Client: The target is a DUF721 domain-containing protein, and the site is a mostly helical surface.

Its sequence is: MAKRLNNESTIGAVLQQIIQVNKLQPGMDQIDVKEAWRQLMGNGVNTYTKNVVLKGSTLYVELGSSVLRDELSHGKSKIIKMINEELGREVVKDVVLR

The starting antibody Fv is: VH: QVQLQQSGPRLVRPSQTLSLTCAISGDSITKVFNEWSWIRQSPSRGLEWLGRTYYIEELVNDYAVSVKSRITVNPDTSRNQFTLQLNSVTPEDTALYYCARTPSGGGKIFSNPFHYWGQGTLVTVSS VL: QSALTQPASVSGSPGQSITISCTGTSSDVRPSSDVNWYQQHPDKAPKVLLYENSKRPSGVSSRFSGSKSGNTASLTISGLQAEDQADYHCSSLKSVDEVVFGGGTKLTVL

Here is the predicted structure of the unmutated complex.
């Protein structure tokens, strides 16, 4: 049954690709978002950025300056927009500054 | 009302240091995320951003790659002013020099326009 | 040799509309980077005309409008007037820590 074997093989390959993307995508998103933060925030903000972690669609950023945290808290929507536009896809839906 | 007043020599000899000062009134050099820039204009290069200084907790400086090895921009908080020093000048550094401010705060720390400009100082580099 | 390219000059008659382009390469202008526009009359400092691609500061006529599509920003001046004769500059980010200006456009009102 060449038709059935070909279909089953093709379906199995597609399923494996979906599984591999789903297993790898969170790790890729974490890497991409960390790099986007670094590139978009510049030298000043990055000097005070202690940690950037993506959990689900929420970006957690640890900042070593309360002054910086206060200023950025007024721009969370811009930060979300800038990161997602830089990545070309919607990865971040919320930002928590701590 | 924010005003930027420039001062400094208008003639500098090649290989020397170009030094300009921008005095600020109606605002504070130490206001968090207010960015203070030097920009120059010449027929051959048009407008050219040179560098900036601003505070978060401590001083931050950013410089254009083209001048990074020769430039220093420093605040003087006691006089509410900031300076440009450009070392080892050549005639190609002859330009109209401006200081300018980008306001910050309220999440506007990204790519804000230069709202306030000094009056400009034409600096000639010639022997 | 600016990372942002503008036409060197444009001209128009009173009452007409004109458009000035500002084009960057994708490697020199970030997808998220906004473009600002400045008007400069002779012997004066530049003045903010538009920011965030299309927003007008208070006091700027609605005859000035802007847009961005891909790596090209556009400034449109409708109802051209004699006082619009000036140089026009665009700016954006070459990198997050480095600002770049276009080469400038001289607008002549005929």

Consultant: Numbering runs sequentially along each chain. Every structure and effect here is computed, and none is confirmed by experiment.

Client: What about heavy V to M at position 32, E to V at position 57 and G to H at position 105, with light R to L at position 30?

Consultant: The calculation strongly disfavors this mutant. Originally, heavy E57 hydrogen-bonds to target S65, and light R30 forms a salt bridge with target E86. Hydrophobic replacements can do neither, though without a reliable pose the cause is uncertain. The start remains the baseline.

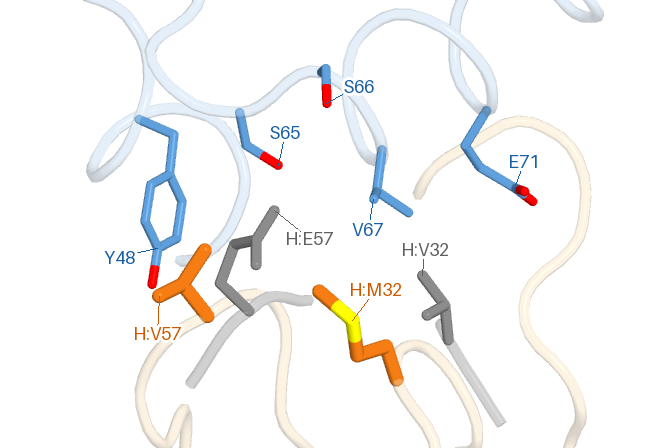
Heavy E to V at position 57 and V to M at position 32, old side chains gray and new orange, with target S65 and V67 in blue. Only one of the repeated predictions is pictured each time, with dashes for its possible hydrogen bonds; the description keeps to bonds found in a majority of the models.

Client: And heavy Y to N at position 54 and I to T at position 56, with light D to W at position 34?

Consultant: Predicted affinity decreases sharply. In the baseline, heavy I56 rests against target G44 and Y48, and light D34 pairs with target K78. Losing that packing or charge may matter, but this mutant cannot be placed reliably either.

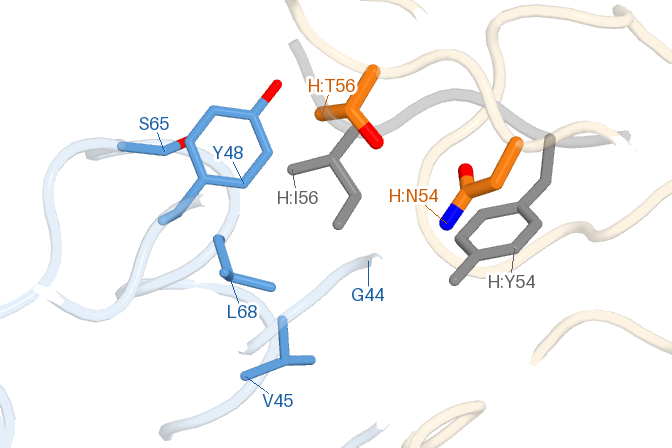
Heavy I to T at position 56 and Y to N at position 54, with target G44 and Y48.

Client: Heavy V to F at position 60 and G to P at position 106, with light V to L at position 96?

Consultant: Predicted affinity increases, making this the baseline. Heavy F60 reaches beyond target G44 to T47 and Y48. Heavy P106 trades a backbone hydrogen bond to target E71 for packing against H74. Light L96 moves from target Q39, L40 and G42 onto M41 and M82, bonding backbone to backbone with L40. Larger hydrophobic groups plausibly cover these patches better, but the pose also shifts, so no single replacement earns the credit.

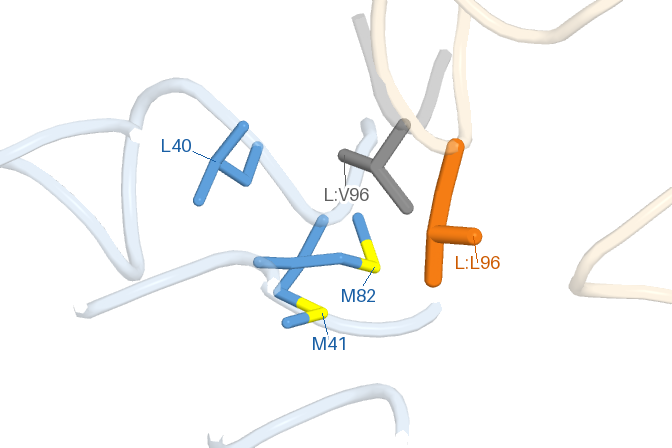
Light V to L at position 96, the old binder overlaid on the new pose, with target L40, M41 and M82.

Client: Heavy I to L at position 56 and I to M at position 109, with light R to Y at position 30 and S to L at position 95?

Consultant: Predicted affinity is essentially unchanged, so the baseline stays. Heavy L56 keeps isoleucine's partners, while heavy M109 adds target L72 and light L95 adds target Q39. Light Y30 hydrogen-bonds to target E86, perhaps standing in for the salt bridge.

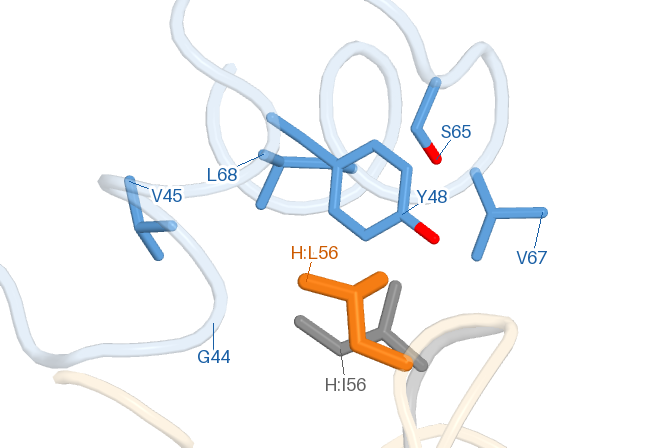
Heavy I to L at position 56, with target G44, Y48 and L68.

Client: How about heavy F to T at position 33 and Y to G at position 54, with light R to M at position 30?

Consultant: That is computed to be highly unfavorable. Heavy T33 loses target V67 and L68, heavy G54 loses target G44, and light M30 touches target M82 but forfeits the E86 salt bridge. Lost packing and charge pairing may both contribute.

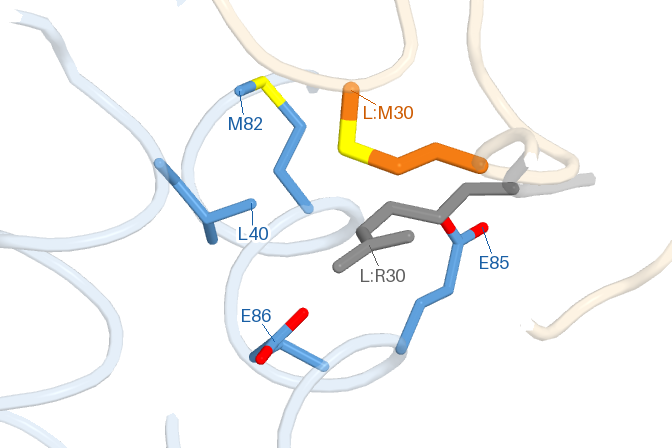
Light R to M at position 30, with target M82, E85 and E86.

Client: Light P to E at position 31, L to F at position 96 and D to S at position 97?

Consultant: The calculation favors this mutant, which becomes the baseline. Light F96 adds packing against target L40 and I79, while light S97 only grazes the G42 region that aspartate lies against. Light E31 gains a backbone hydrogen bond to target E85, although their like charges sit close. The contributions cannot be separated here.

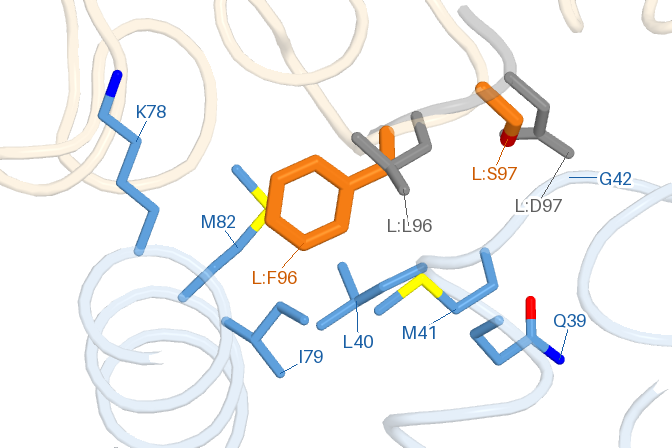
Light L to F at position 96 and D to S at position 97, with target L40, M41, I79 and M82.

Client: Heavy G to Y at position 105 and F to K at position 110, with light S to G at position 32?

Consultant: Predicted affinity decreases steeply. Heavy F110 lies against target L72, G75, K78 and I79, whereas lysine finds no lasting contact, probably because it suits neither the hydrophobic patch nor positive K78. Light G32 also loses target K81 and a side-chain hydrogen bond to E85. Heavy position 105 stays peripheral.

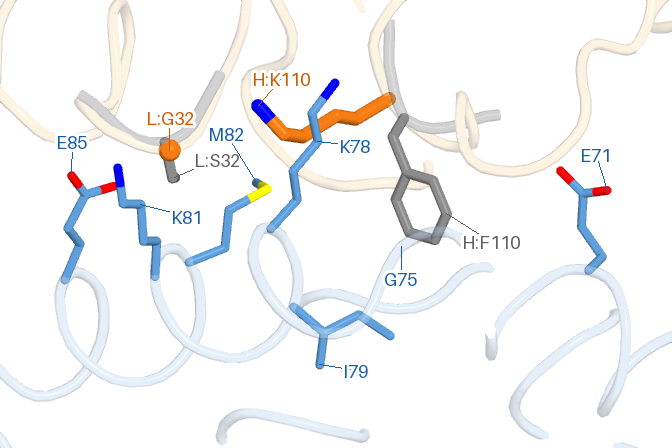
Light S to G at position 32 and heavy F to K at position 110, with target K78, I79 and E85.

Client: Heavy F to L at position 33, with light S to N at position 95 and S to A at position 97?

Consultant: The calculation is indifferent, and the baseline holds. Heavy L33 loses target L68 but keeps V67 and E71, suggesting leucine supplies enough packing. Light N95 still meets target L40, and light A97 remains marginal.

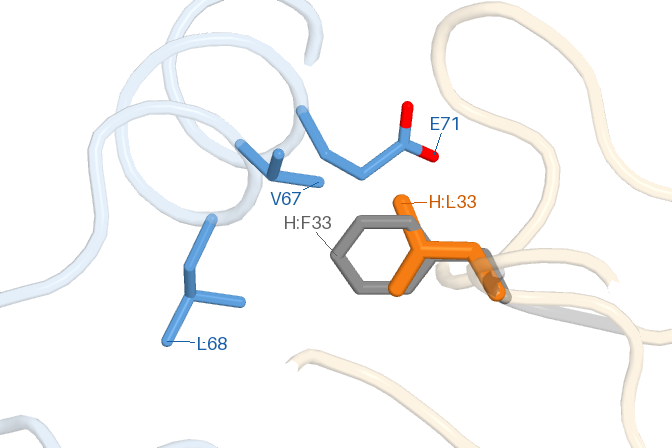
Heavy F to L at position 33, with target V67, L68 and E71.

Client: What of heavy F to T at position 60, with light S to I at position 95 and F to G at position 96?

Consultant: It is disfavored by the calculation. Heavy T60 no longer reaches target T47 and Y48, and light G96 has no side chain for the cluster around target M41 and M82. Light I95 retains target L40. Reduced hydrophobic coverage is the likely cost.

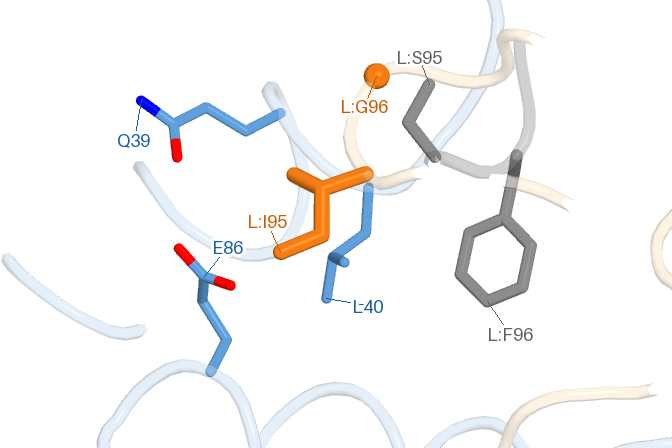
Light F to G at position 96 and S to I at position 95, the old binder overlaid on the new pose, with target Q39 and L40.

Client: Heavy Y to I at position 54, with light S to N at position 95 and F to L at position 96?

Consultant: Predicted affinity hardly moves, leaving the baseline in place. Heavy I54 gives up hydrogen bonds to the target backbone at N43 and G44, so these appear dispensable. Light L96 covers less than phenylalanine but keeps target M41 and M82, and light N95 keeps target L40.

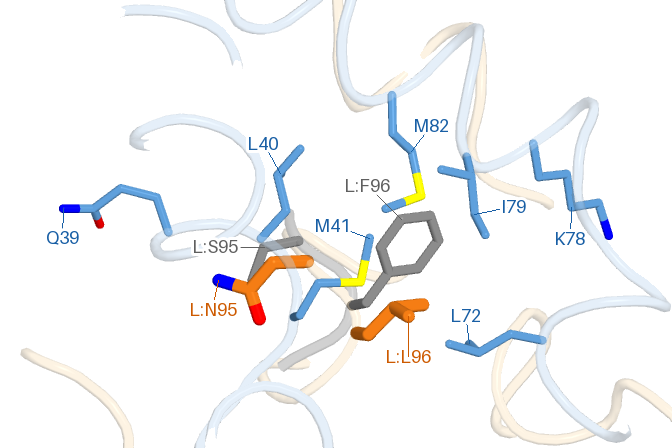
Light F to L at position 96 and S to N at position 95, with target L40, M41 and M82.

Client: Light S to T at position 32, F to V at position 96 and S to D at position 97?

Consultant: The calculation heavily disfavors it. Light T32 preserves serine's contacts and light D97 returns to target G42, but light V96 keeps only target M41, losing the L40 backbone bond. Valine may be too short, though the glycine mutant suffers less, so size alone cannot explain this.

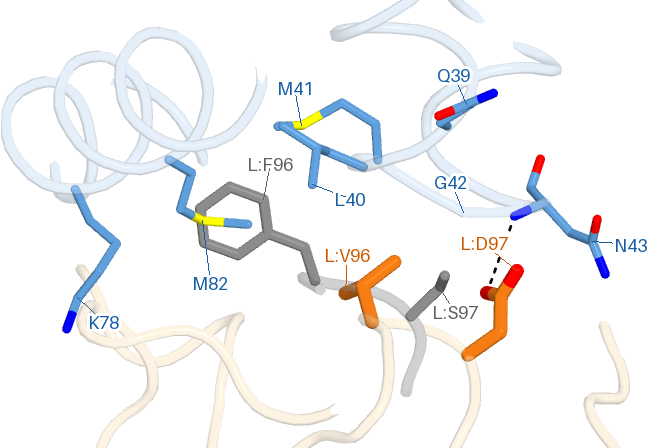
Light F to V at position 96 and S to D at position 97, with target L40, M41 and G42.

Client: Heavy V to Q at position 32, Y to I at position 54, E to R at position 58 and I to L at position 109?

Consultant: This is computed to be favorable and becomes the baseline. Heavy Q32 settles against target V67, which valine only brushes, and heavy L109 adds a backbone hydrogen bond to target E71. Heavy I54 loses tyrosine's contacts and heavy R58 stays peripheral, while the backbone of heavy I56 now bonds to target Y48. Together, the gains seem to outweigh the losses.

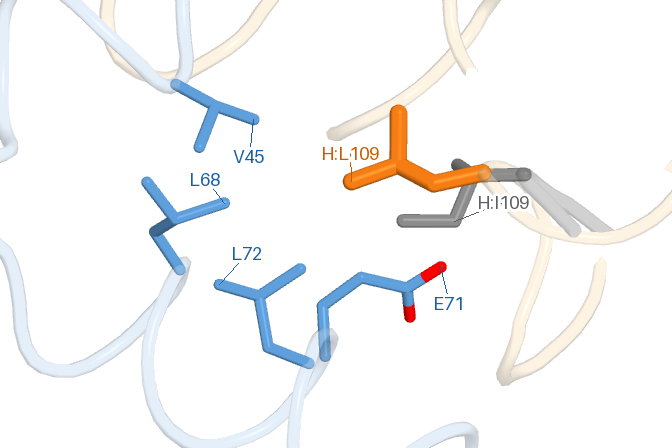
Heavy I to L at position 109, with target L68, E71 and L72.

Client: And heavy E to F at position 57 and R to F at position 58, with light D to R at position 34?

Consultant: A large decrease in predicted affinity follows. Light R34 loses the salt bridge to target K78, which may repel it, and heavy F57 loses the hydrogen bond to target S65. The pose shifts, and the new rings' packing against target V67, Y48 and S65 apparently cannot compensate.

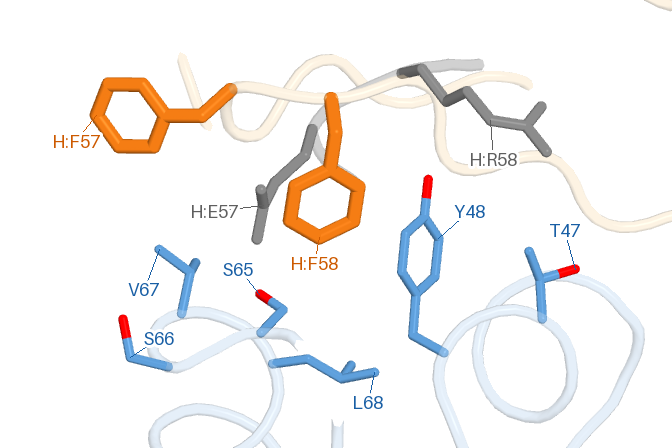
Heavy R to F at position 58 and E to F at position 57, with target Y48, S65 and V67.

Client: Heavy K to S at position 108, with light F to L at position 96 and S to A at position 97?

Consultant: The computed effect is about neutral, so the baseline stands. Heavy position 108 bonds to target E71 through its backbone, which serine preserves. Light L96 again keeps target M41 and M82, and light A97 only skims the surface.

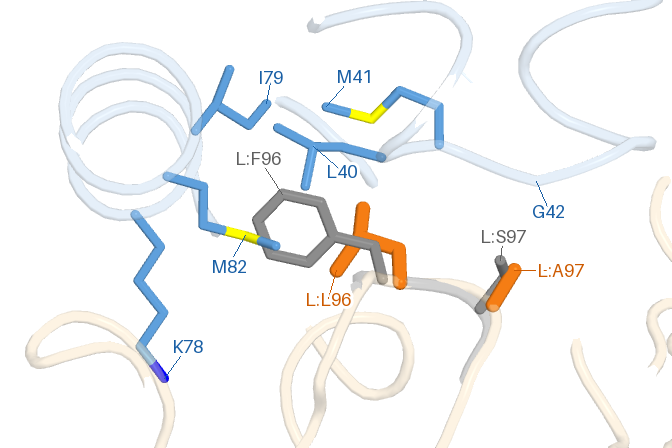
Light F to L at position 96 and S to A at position 97, with target L40, M41 and M82.

Client: Heavy F to R at position 60, with light E to Y at position 31 and K to F at position 94?

Consultant: Predicted affinity decreases. Heavy R60 loses packing against target N43 but gains a hydrogen bond to Y48. Light Y31 keeps the backbone bond to target E85, and light F94 remains marginal. These contacts do not clearly explain the decline.

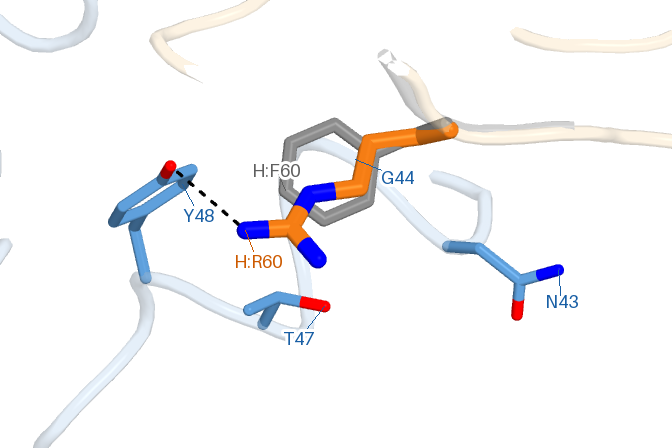
Heavy F to R at position 60, with target N43, G44, T47 and Y48.

Client: Which design comes out best?

Consultant: The current baseline, which the calculation strongly favors over the start. It carries heavy Q32, I54, R58, F60, P106 and L109, with light E31, F96 and S97.

Its sequence is: VH: QVQLQQSGPRLVRPSQTLSLTCAISGDSITKQFNEWSWIRQSPSRGLEWLGRTIYIERLFNDYAVSVKSRITVNPDTSRNQFTLQLNSVTPEDTALYYCARTPSGPGKLFSNPFHYWGQGTLVTVSS VL: QSALTQPASVSGSPGQSITISCTGTSSDVRESSDVNWYQQHPDKAPKVLLYENSKRPSGVSSRFSGSKSGNTASLTISGLQAEDQADYHCSSLKSFSEVVFGGGTKLTVL

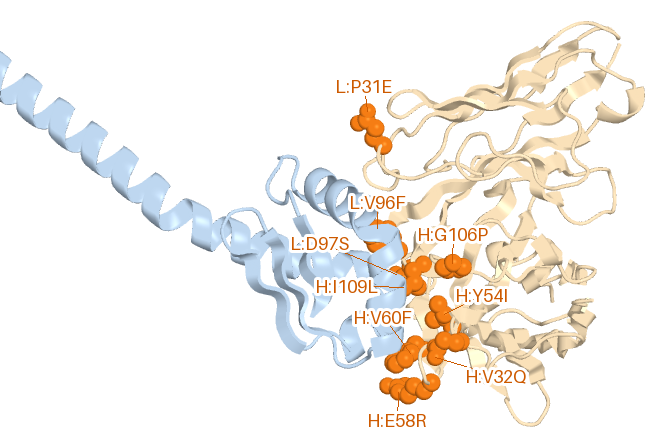
The whole final complex, target pale blue and binder pale orange, with side chains that differ from the start as orange spheres.

Client: What does this target want from a binder?

Consultant: Because replacements come in groups, each preference is an inference. The predictions favor large hydrophobic side chains: phenylalanine at heavy 60 against target T47 and Y48, phenylalanine at heavy 110 against target L72 and I79, and phenylalanine or leucine both at heavy 33 beside target V67 and at light 96 against target M41 and M82.

They also favor polar partners: light D34 for target K78, arginine or tyrosine at light 30 for target E86, light S32 for target E85, heavy E57 for target S65, and the heavy CDR3 backbone for target E71. They disfavor mutants that put small or charged residues at the hydrophobic positions, strip away those polar partners, or face target K78 with a positive charge.